Researcher: The target is a DUF2794 domain-containing protein from Rhodobacterales: MTFTQLHQPFPEQVSFHRTELSVIMSLYGRMVAAGEWRDYGISSLRDFAVFSIFKRTAENPIYKIEKRPKLRMKQGQYALVGIDGQVLKRGNDLKSVLRVLERKLIRIVD

The starting nanobody, numbered sequentially, is: EVQLVESGGGVVQPGGSLRLSCVASRITYPLDFMAWYRQTPGNQRDWLATIFPKDIEAYADSVKGRFTVSRDNAKNTVYLQMNSLRPEDTALYYCRDDSREYWGQGTLVTVSS

Predicted structure:
């Protein structure tokens, strides 16, 4: 017989697009190759997505890259967040936000 | 502990194709964040491609349009289809579980006439 569907629509979640992931992974891959970063995690939640970077497994992330689309028309949808939870840079150009992180890490090169 | 084994490398002419495989054994979790890297002698490893949950793919600019990453969950295998190969693609190719820091041993690809 006919039955009522009990399952509701899937909740809307924020995720990174493949082009955003390519930008992030270009930086991440360099830092892994240099031995500076160990692993990452990705989370997609109702209001934001986050790429978490770890120096050591099972530690707190040392950086987070956040995407909050609702802030696109304000201070910007992308943010780089440091280990203390401080927003290091926010903006709508992901490469520009991540350049702050690249500059902090360039001091390792002689 | 997870063990990653790459295969499918070999010698191929410019313009040719190869398909690399990365088989994961002793898995305790789904392989959701699998990546391919390559390395030439004397240089650091370069990221090429990553496959994410729901088969979302990301590529480095140097291989976009020529390489395709894919996954067969039933076989615990990740593939790298490499088309339109060039001499500068000659390298040792590695599979990596990016979320758990596991590397394979590598498979050699040589593109030469």
């Amino acid at each position: 017989m006919t039955f009522t569907q009990l399952h509701q629509p899937f909740p809307e979640q924020v995720s990174f697009h493949r082009t955003e992931l390519s930008v992030i992974m270009s930086l991440y891959g360099r830092m892994v190759a240099a031995g500076e970063w160990r692993d990452y995690g990705i989370s997609s939640l109702r209001d934001f997505a986050v790429f978490s970077i770890f120096k050591r497994t099972a530690e707190n992330p040392i950086y987070k890259i956040e995407k909050r689309p609702k802030l696109r028309m304000k201070q910007g949808q992308y943010a780089l967040v440091g280990i203390d939870g401080q927003v290091l840079k926010r903006g709508n150009d992901l490469k520009s936000v991540l350049r702050v992180l690249e500059r902090k890490l360039i001091r390792i090169v002689d | 502990e997870v063990q990653l084994v790459e295969s499918g490398g070999g010698v191929v002419q410019p313009g040719g194709s190869l398909r690399l495989s990365c088989v994961a054994s002793r898995i305790t979790y789904p392989l959701d964040f699998m990546a391919w890297y390559r390395q030439t002698p004397g240089n650091q490893r370069d990221w090429l491609a990553t496959i994410f949950p729901k088969d979302i793919e990301a590529y480095a600019d140097s291989v976009k349009g020529r390489f395709t990453v894919s996954r067969d969950n039933a076989k615990n295998t990740v593939y790298l289809q490499m088309n339109s190969l060039r001499p500068e693609d000659t390298a040792l190719y590695y599979c990596r579980d990016d979320s758990r820091e596991y590397w394979g041993q590598g498979t050699l690809v040589t593109v030469s006439s």

Modeller: All structures and binding outcomes here are computed, not measured.

Researcher: Which way does affinity move with I to L at position 56 and E to G at position 101?

Modeller: Downward, in the prediction. Binder I56 only grazes target R18 and L21, while binder E101 forms a salt bridge with target R38. Glycine cannot make that bridge, a plausible cost, though either mutation could be responsible.

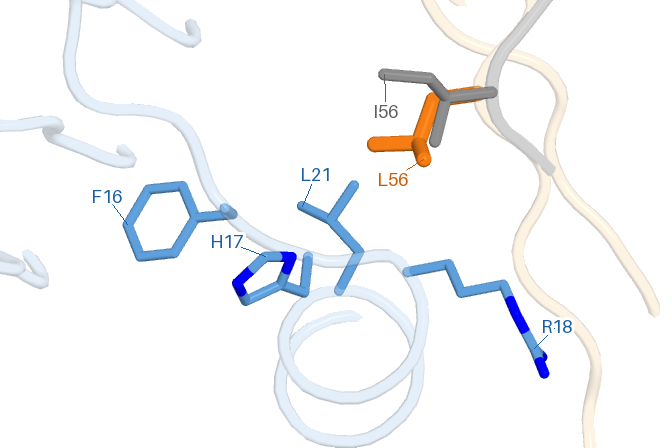
I to L at position 56, overlaid on the earlier pose, with the old side chain gray, the new orange and target residues, including R18 and L21, blue. Only one of the repeated predictions is pictured each time, with dashes for its possible hydrogen bonds; the text goes by what most predictions agree on, which may be fewer bonds.

Researcher: True or false: R to K at position 96 with D to R at position 98 changes binding very little.

Modeller: False; predicted binding deteriorates. In the binder's CDR3 loop, R96 rests against target V32 and D98 against target Y40. The variant has no reliable placement, so shortening one side chain and reversing the other's charge both remain suspects.

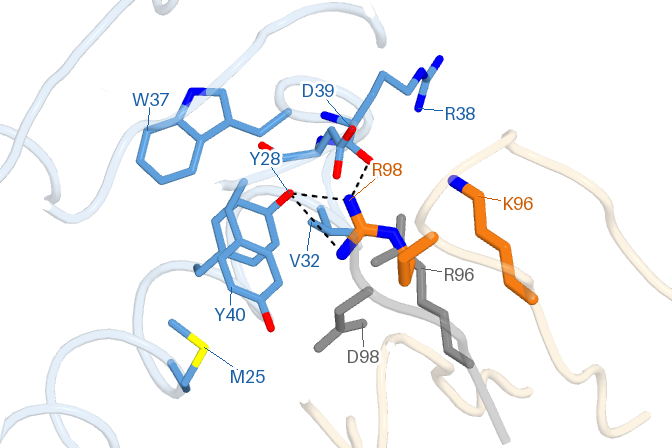
R to K at position 96 and D to R at position 98, near target V32 and Y40.

Researcher: Does R to W at position 96 improve or worsen binding?

Modeller: It worsens predicted binding. A rigid, bulky ring may not fit where the flexible arginine lies against target V32.

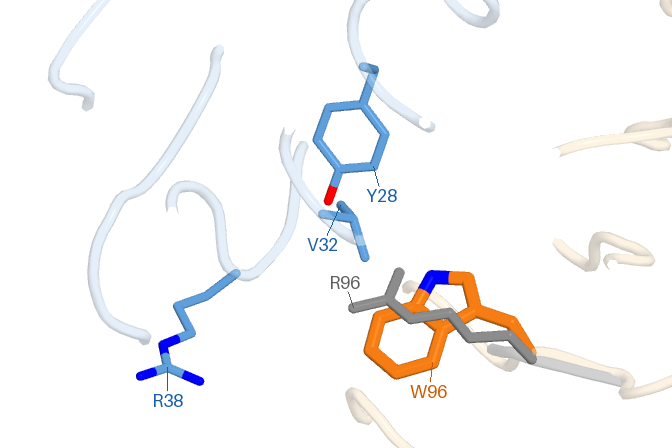
R to W at position 96, overlaid near target Y28, V32 and R38.

Researcher: Should I expect a boost from F to V at position 52 and Y to S at position 59?

Modeller: No, expect a decline. In CDR2, binder F52 covers a hydrophobic patch of target L21, M25, Y40 and I42, while binder Y59 hydrogen-bonds through its backbone to target S22. Valine may be too small to cover that patch.

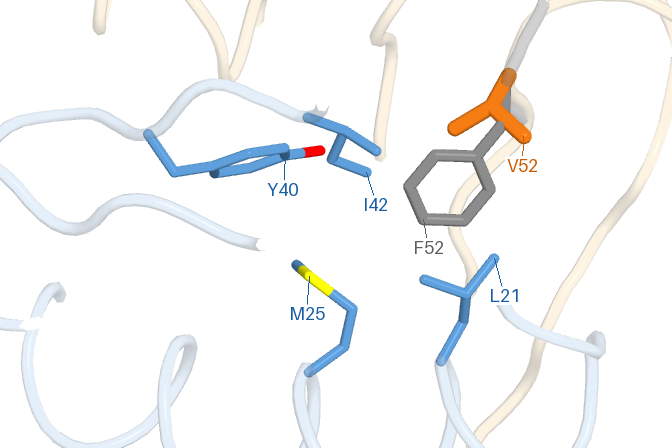
F to V at position 52, overlaid near target L21, M25, Y40 and I42.

Researcher: Is Y to S at position 59 favourable alone?

Modeller: Yes, it is predicted to be, and this replaces the start as the best design so far. The backbone bond to target S22 survives, as it needs no particular side chain. Elsewhere, binder Q44 gains contact with target A34, and binder E101 a hydrogen bond to target T57, so the benefit may be indirect. This also implicates valine 52 in the previous decline.

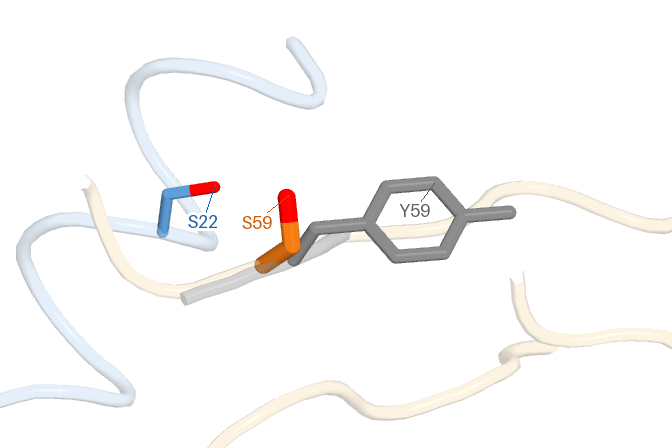
Y to S at position 59, beside target S22.

Researcher: With S59 carried forward, does D to L at position 98 push affinity up or down?

Modeller: Far down, as modelled. In the best design so far, binder D98 both touches and hydrogen-bonds to target Y40. Leucine is similar in size, but its side chain cannot hydrogen-bond, which probably matters.

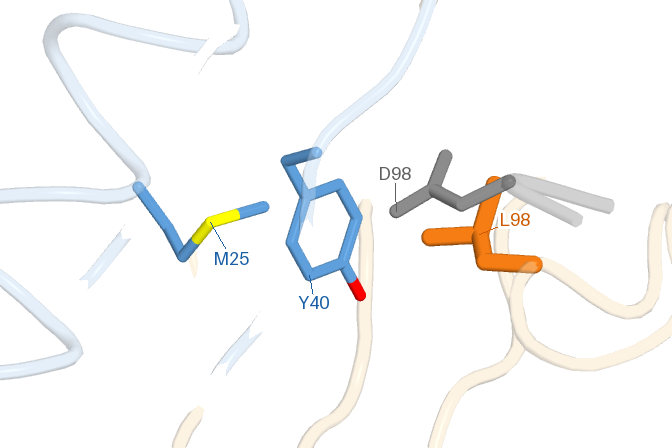
D to L at position 98, near target M25 and Y40.

Researcher: Where does affinity go with F to W at position 33 and I to W at position 56?

Modeller: Sharply downward, by prediction. Binder F33, in CDR1, nestles against target T2, F3 and Y40, while binder I56 skims target R18 and L21. Two tryptophans may crowd the interface, but their contacts are uncertain.

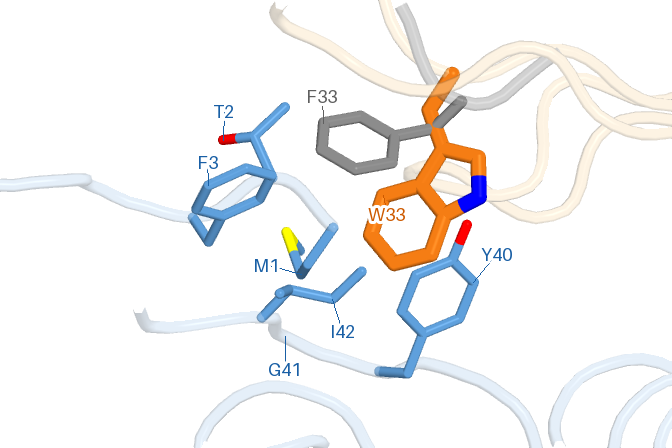
F to W at position 33, overlaid near target T2, F3 and Y40.

Researcher: True or false: F to V at position 33 with R to L at position 96 makes little difference.

Modeller: False; computed binding deteriorates greatly. Both side chains get shorter, possibly loosening their hold on target Y40 and V32 respectively. Their effects cannot be separated.

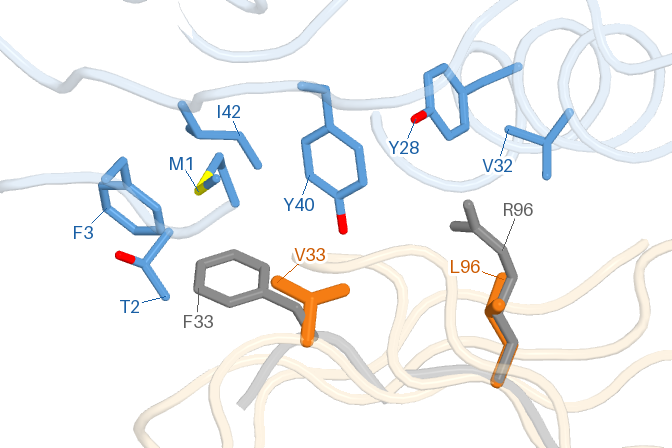
F to V at position 33 and R to L at position 96, overlaid near target F3, V32 and Y40.

Researcher: Do A to V at position 58 and R to K at position 96 improve or worsen binding?

Modeller: They greatly worsen predicted binding. Binder A58 sits against L21 and S22 on a target helix, where branching may not fit. Lysine keeps the charge beside target V32 but lacks arginine's broad, flat tip. Either could matter.

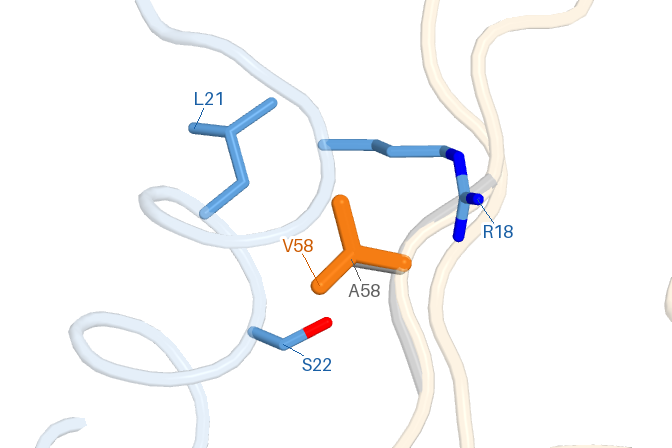
A to V at position 58, overlaid near target R18, L21 and S22.

Researcher: Should F to E at position 33 with S to W at position 99 boost binding?

Modeller: No, expect a steep decline. A charge replaces the ring lying against target T2, F3 and Y40, and a large ring replaces a serine that just brushes target M1 and T2. No dependable arrangement emerges to show which hurts.

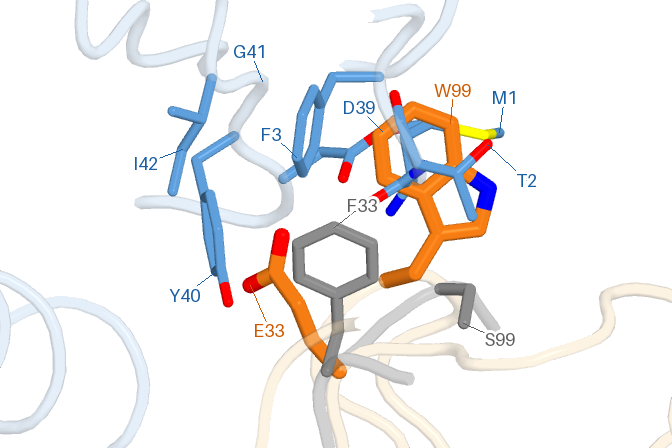
F to E at position 33 and S to W at position 99, overlaid near target T2, F3, D39 and Y40.

Researcher: Is P to D at position 53 with D to E at position 98 favourable?

Modeller: No, it is predicted to be strongly unfavourable. Binder P53 makes no consistent target contact but may shape CDR2. Glutamate at 98 keeps the charge, yet its length could spoil the hydrogen bond to target Y40.

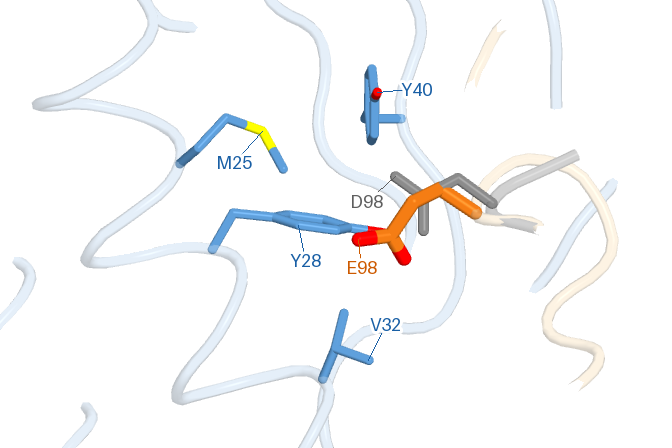
D to E at position 98, overlaid near target M25, Y28 and Y40.

Researcher: Does R to E at position 96 push affinity up or down?

Modeller: Far down, in the model. Losing the contact with target V32 may be only part of it: the mutation also adds negative charge to a loop already carrying binder D98 and E101.

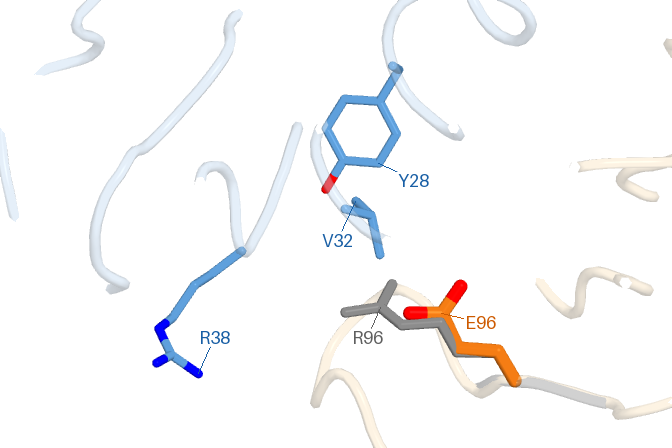
R to E at position 96, overlaid near target Y28, V32 and R38.

Researcher: Which way does affinity move with F to Y at position 33 and S to K at position 99?

Modeller: Sharply upward, by prediction, making this the best design so far. Binder Y33 keeps a ring against target Y40, though the contacts with target T2 and F3 go. Where serine hardly reached the target, K99 forms a salt bridge with target D39 and a hydrogen bond to the backbone of target Y40. Lysine's reach and positive charge plausibly suit that strand, but neither mutation is tested alone.

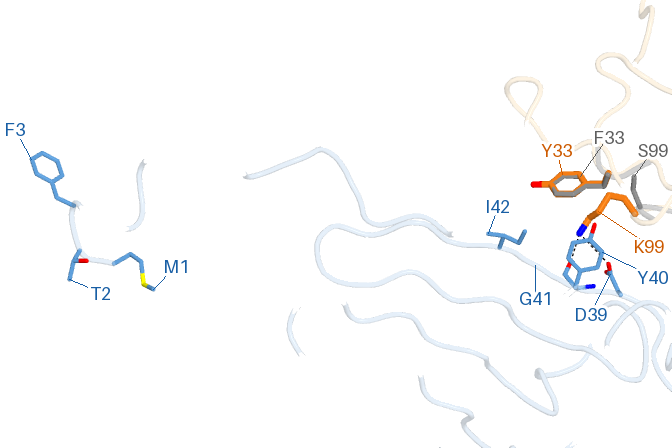
F to Y at position 33 and S to K at position 99, near target D39 and Y40.

Researcher: Keeping Y33, S59 and K99, true or false: T to Y at position 50 changes binding very little.

Modeller: False; modelled binding falls steeply. Binder T50, in CDR2, lightly touches target M25 and Y40. Tyrosine probably overfills the space, so a light contact need not mean room for a ring.

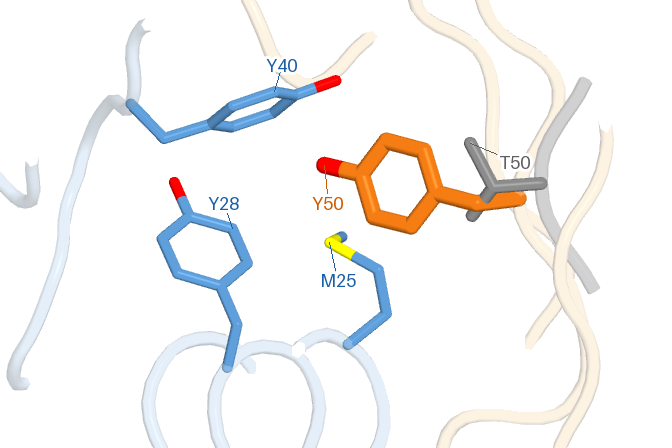
T to Y at position 50, near target M25, Y28 and Y40.

Researcher: Do A to S at position 58 and D to F at position 98 help or hurt?

Modeller: They hurt predicted binding badly. Serine brings a polar group toward hydrophobic target L21, and phenylalanine cannot reproduce aspartate's hydrogen bond to target Y40. Both may contribute.

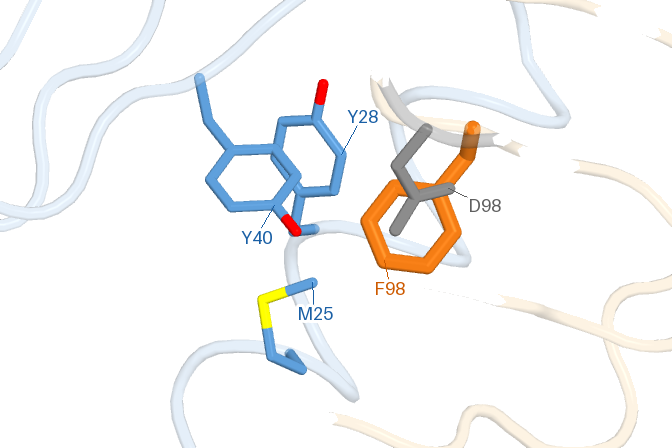
D to F at position 98, near target M25, Y28 and Y40.

Researcher: Should I expect D to E at position 98 alone to boost binding?

Modeller: No, expect a large decline. The charge is unchanged, which suggests that the bond to target Y40 depends on aspartate's shorter reach.

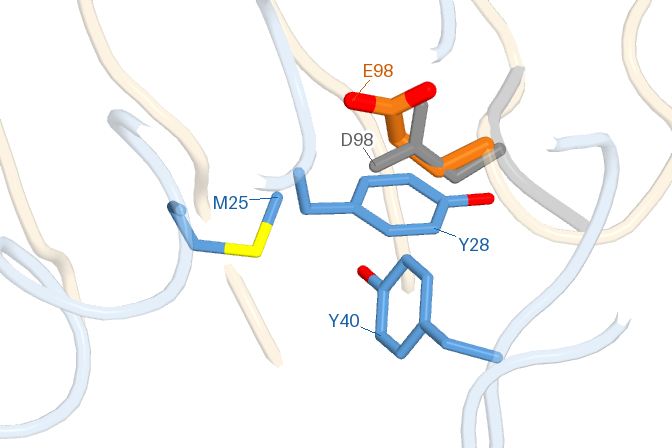
D to E at position 98, overlaid near target M25, Y28 and Y40.

Researcher: Is Y to M at position 33 with E to G at position 101 favourable?

Modeller: No, the prediction is strongly unfavourable. Methionine removes the ring against target Y40. Glycine removes a negative charge close to target D39, but also the side chain that touches target R38 and hydrogen-bonds to target T57. The combined losses seem to outweigh any eased repulsion.

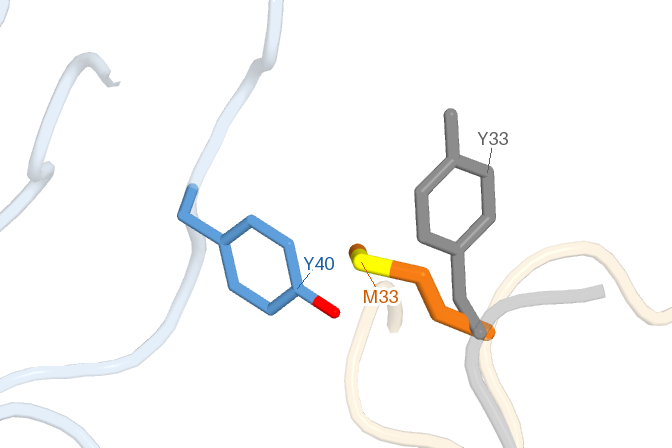
Y to M at position 33, overlaid beside target Y40.

Researcher: With Y33 and K99 present, does D to L at position 98 push affinity up or down?

Modeller: Far down again, as computed. The bonds from neighbouring binder K99 apparently cannot make up for losing aspartate's hydrogen bond to target Y40.

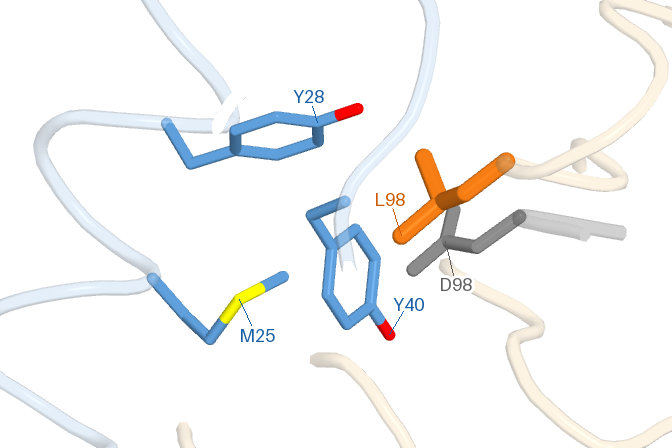
D to L at position 98, near target M25, Y28 and Y40.

Researcher: Which design is best overall?

Modeller: The one carrying Y33, S59 and K99. It is predicted to bind far better than the start, with moderate confidence in its interface: EVQLVESGGGVVQPGGSLRLSCVASRITYPLDYMAWYRQTPGNQRDWLATIFPKDIEASADSVKGRFTVSRDNAKNTVYLQMNSLRPEDTALYYCRDDKREYWGQGTLVTVSS

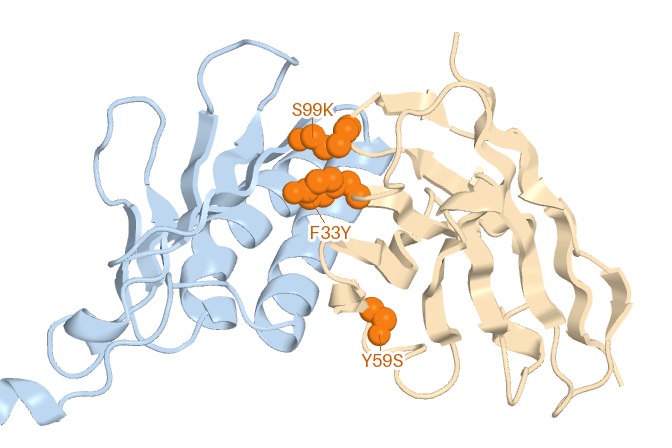
The final complex, with the target pale blue, the binder pale orange and side chains that differ from the start as orange spheres.

Researcher: What does this target want from a binder?

Modeller: The predictions favour surrounding target Y40 with aromatic rings at binder positions 33 and 52 and a short, hydrogen-bonding aspartate at 98. Tyrosine at 33 does well paired with lysine at 99, which reaches target D39. They also favour arginine at 96, which in the final design touches target V32 and bonds to the backbone of target R38. Binder E101 lies against that same R38, though it is never changed alone.

Against the target's helical surface, the favoured design has small residues at 58 and 59, with framework contacts from binder Y37, Q44, W47 and W103.

The predictions argue against tyrosine at 50, tryptophan or glutamate at 96, and a longer or hydrophobic side chain at 98. Shrinking 52 also looks costly, as, less certainly, does losing the ring at 33.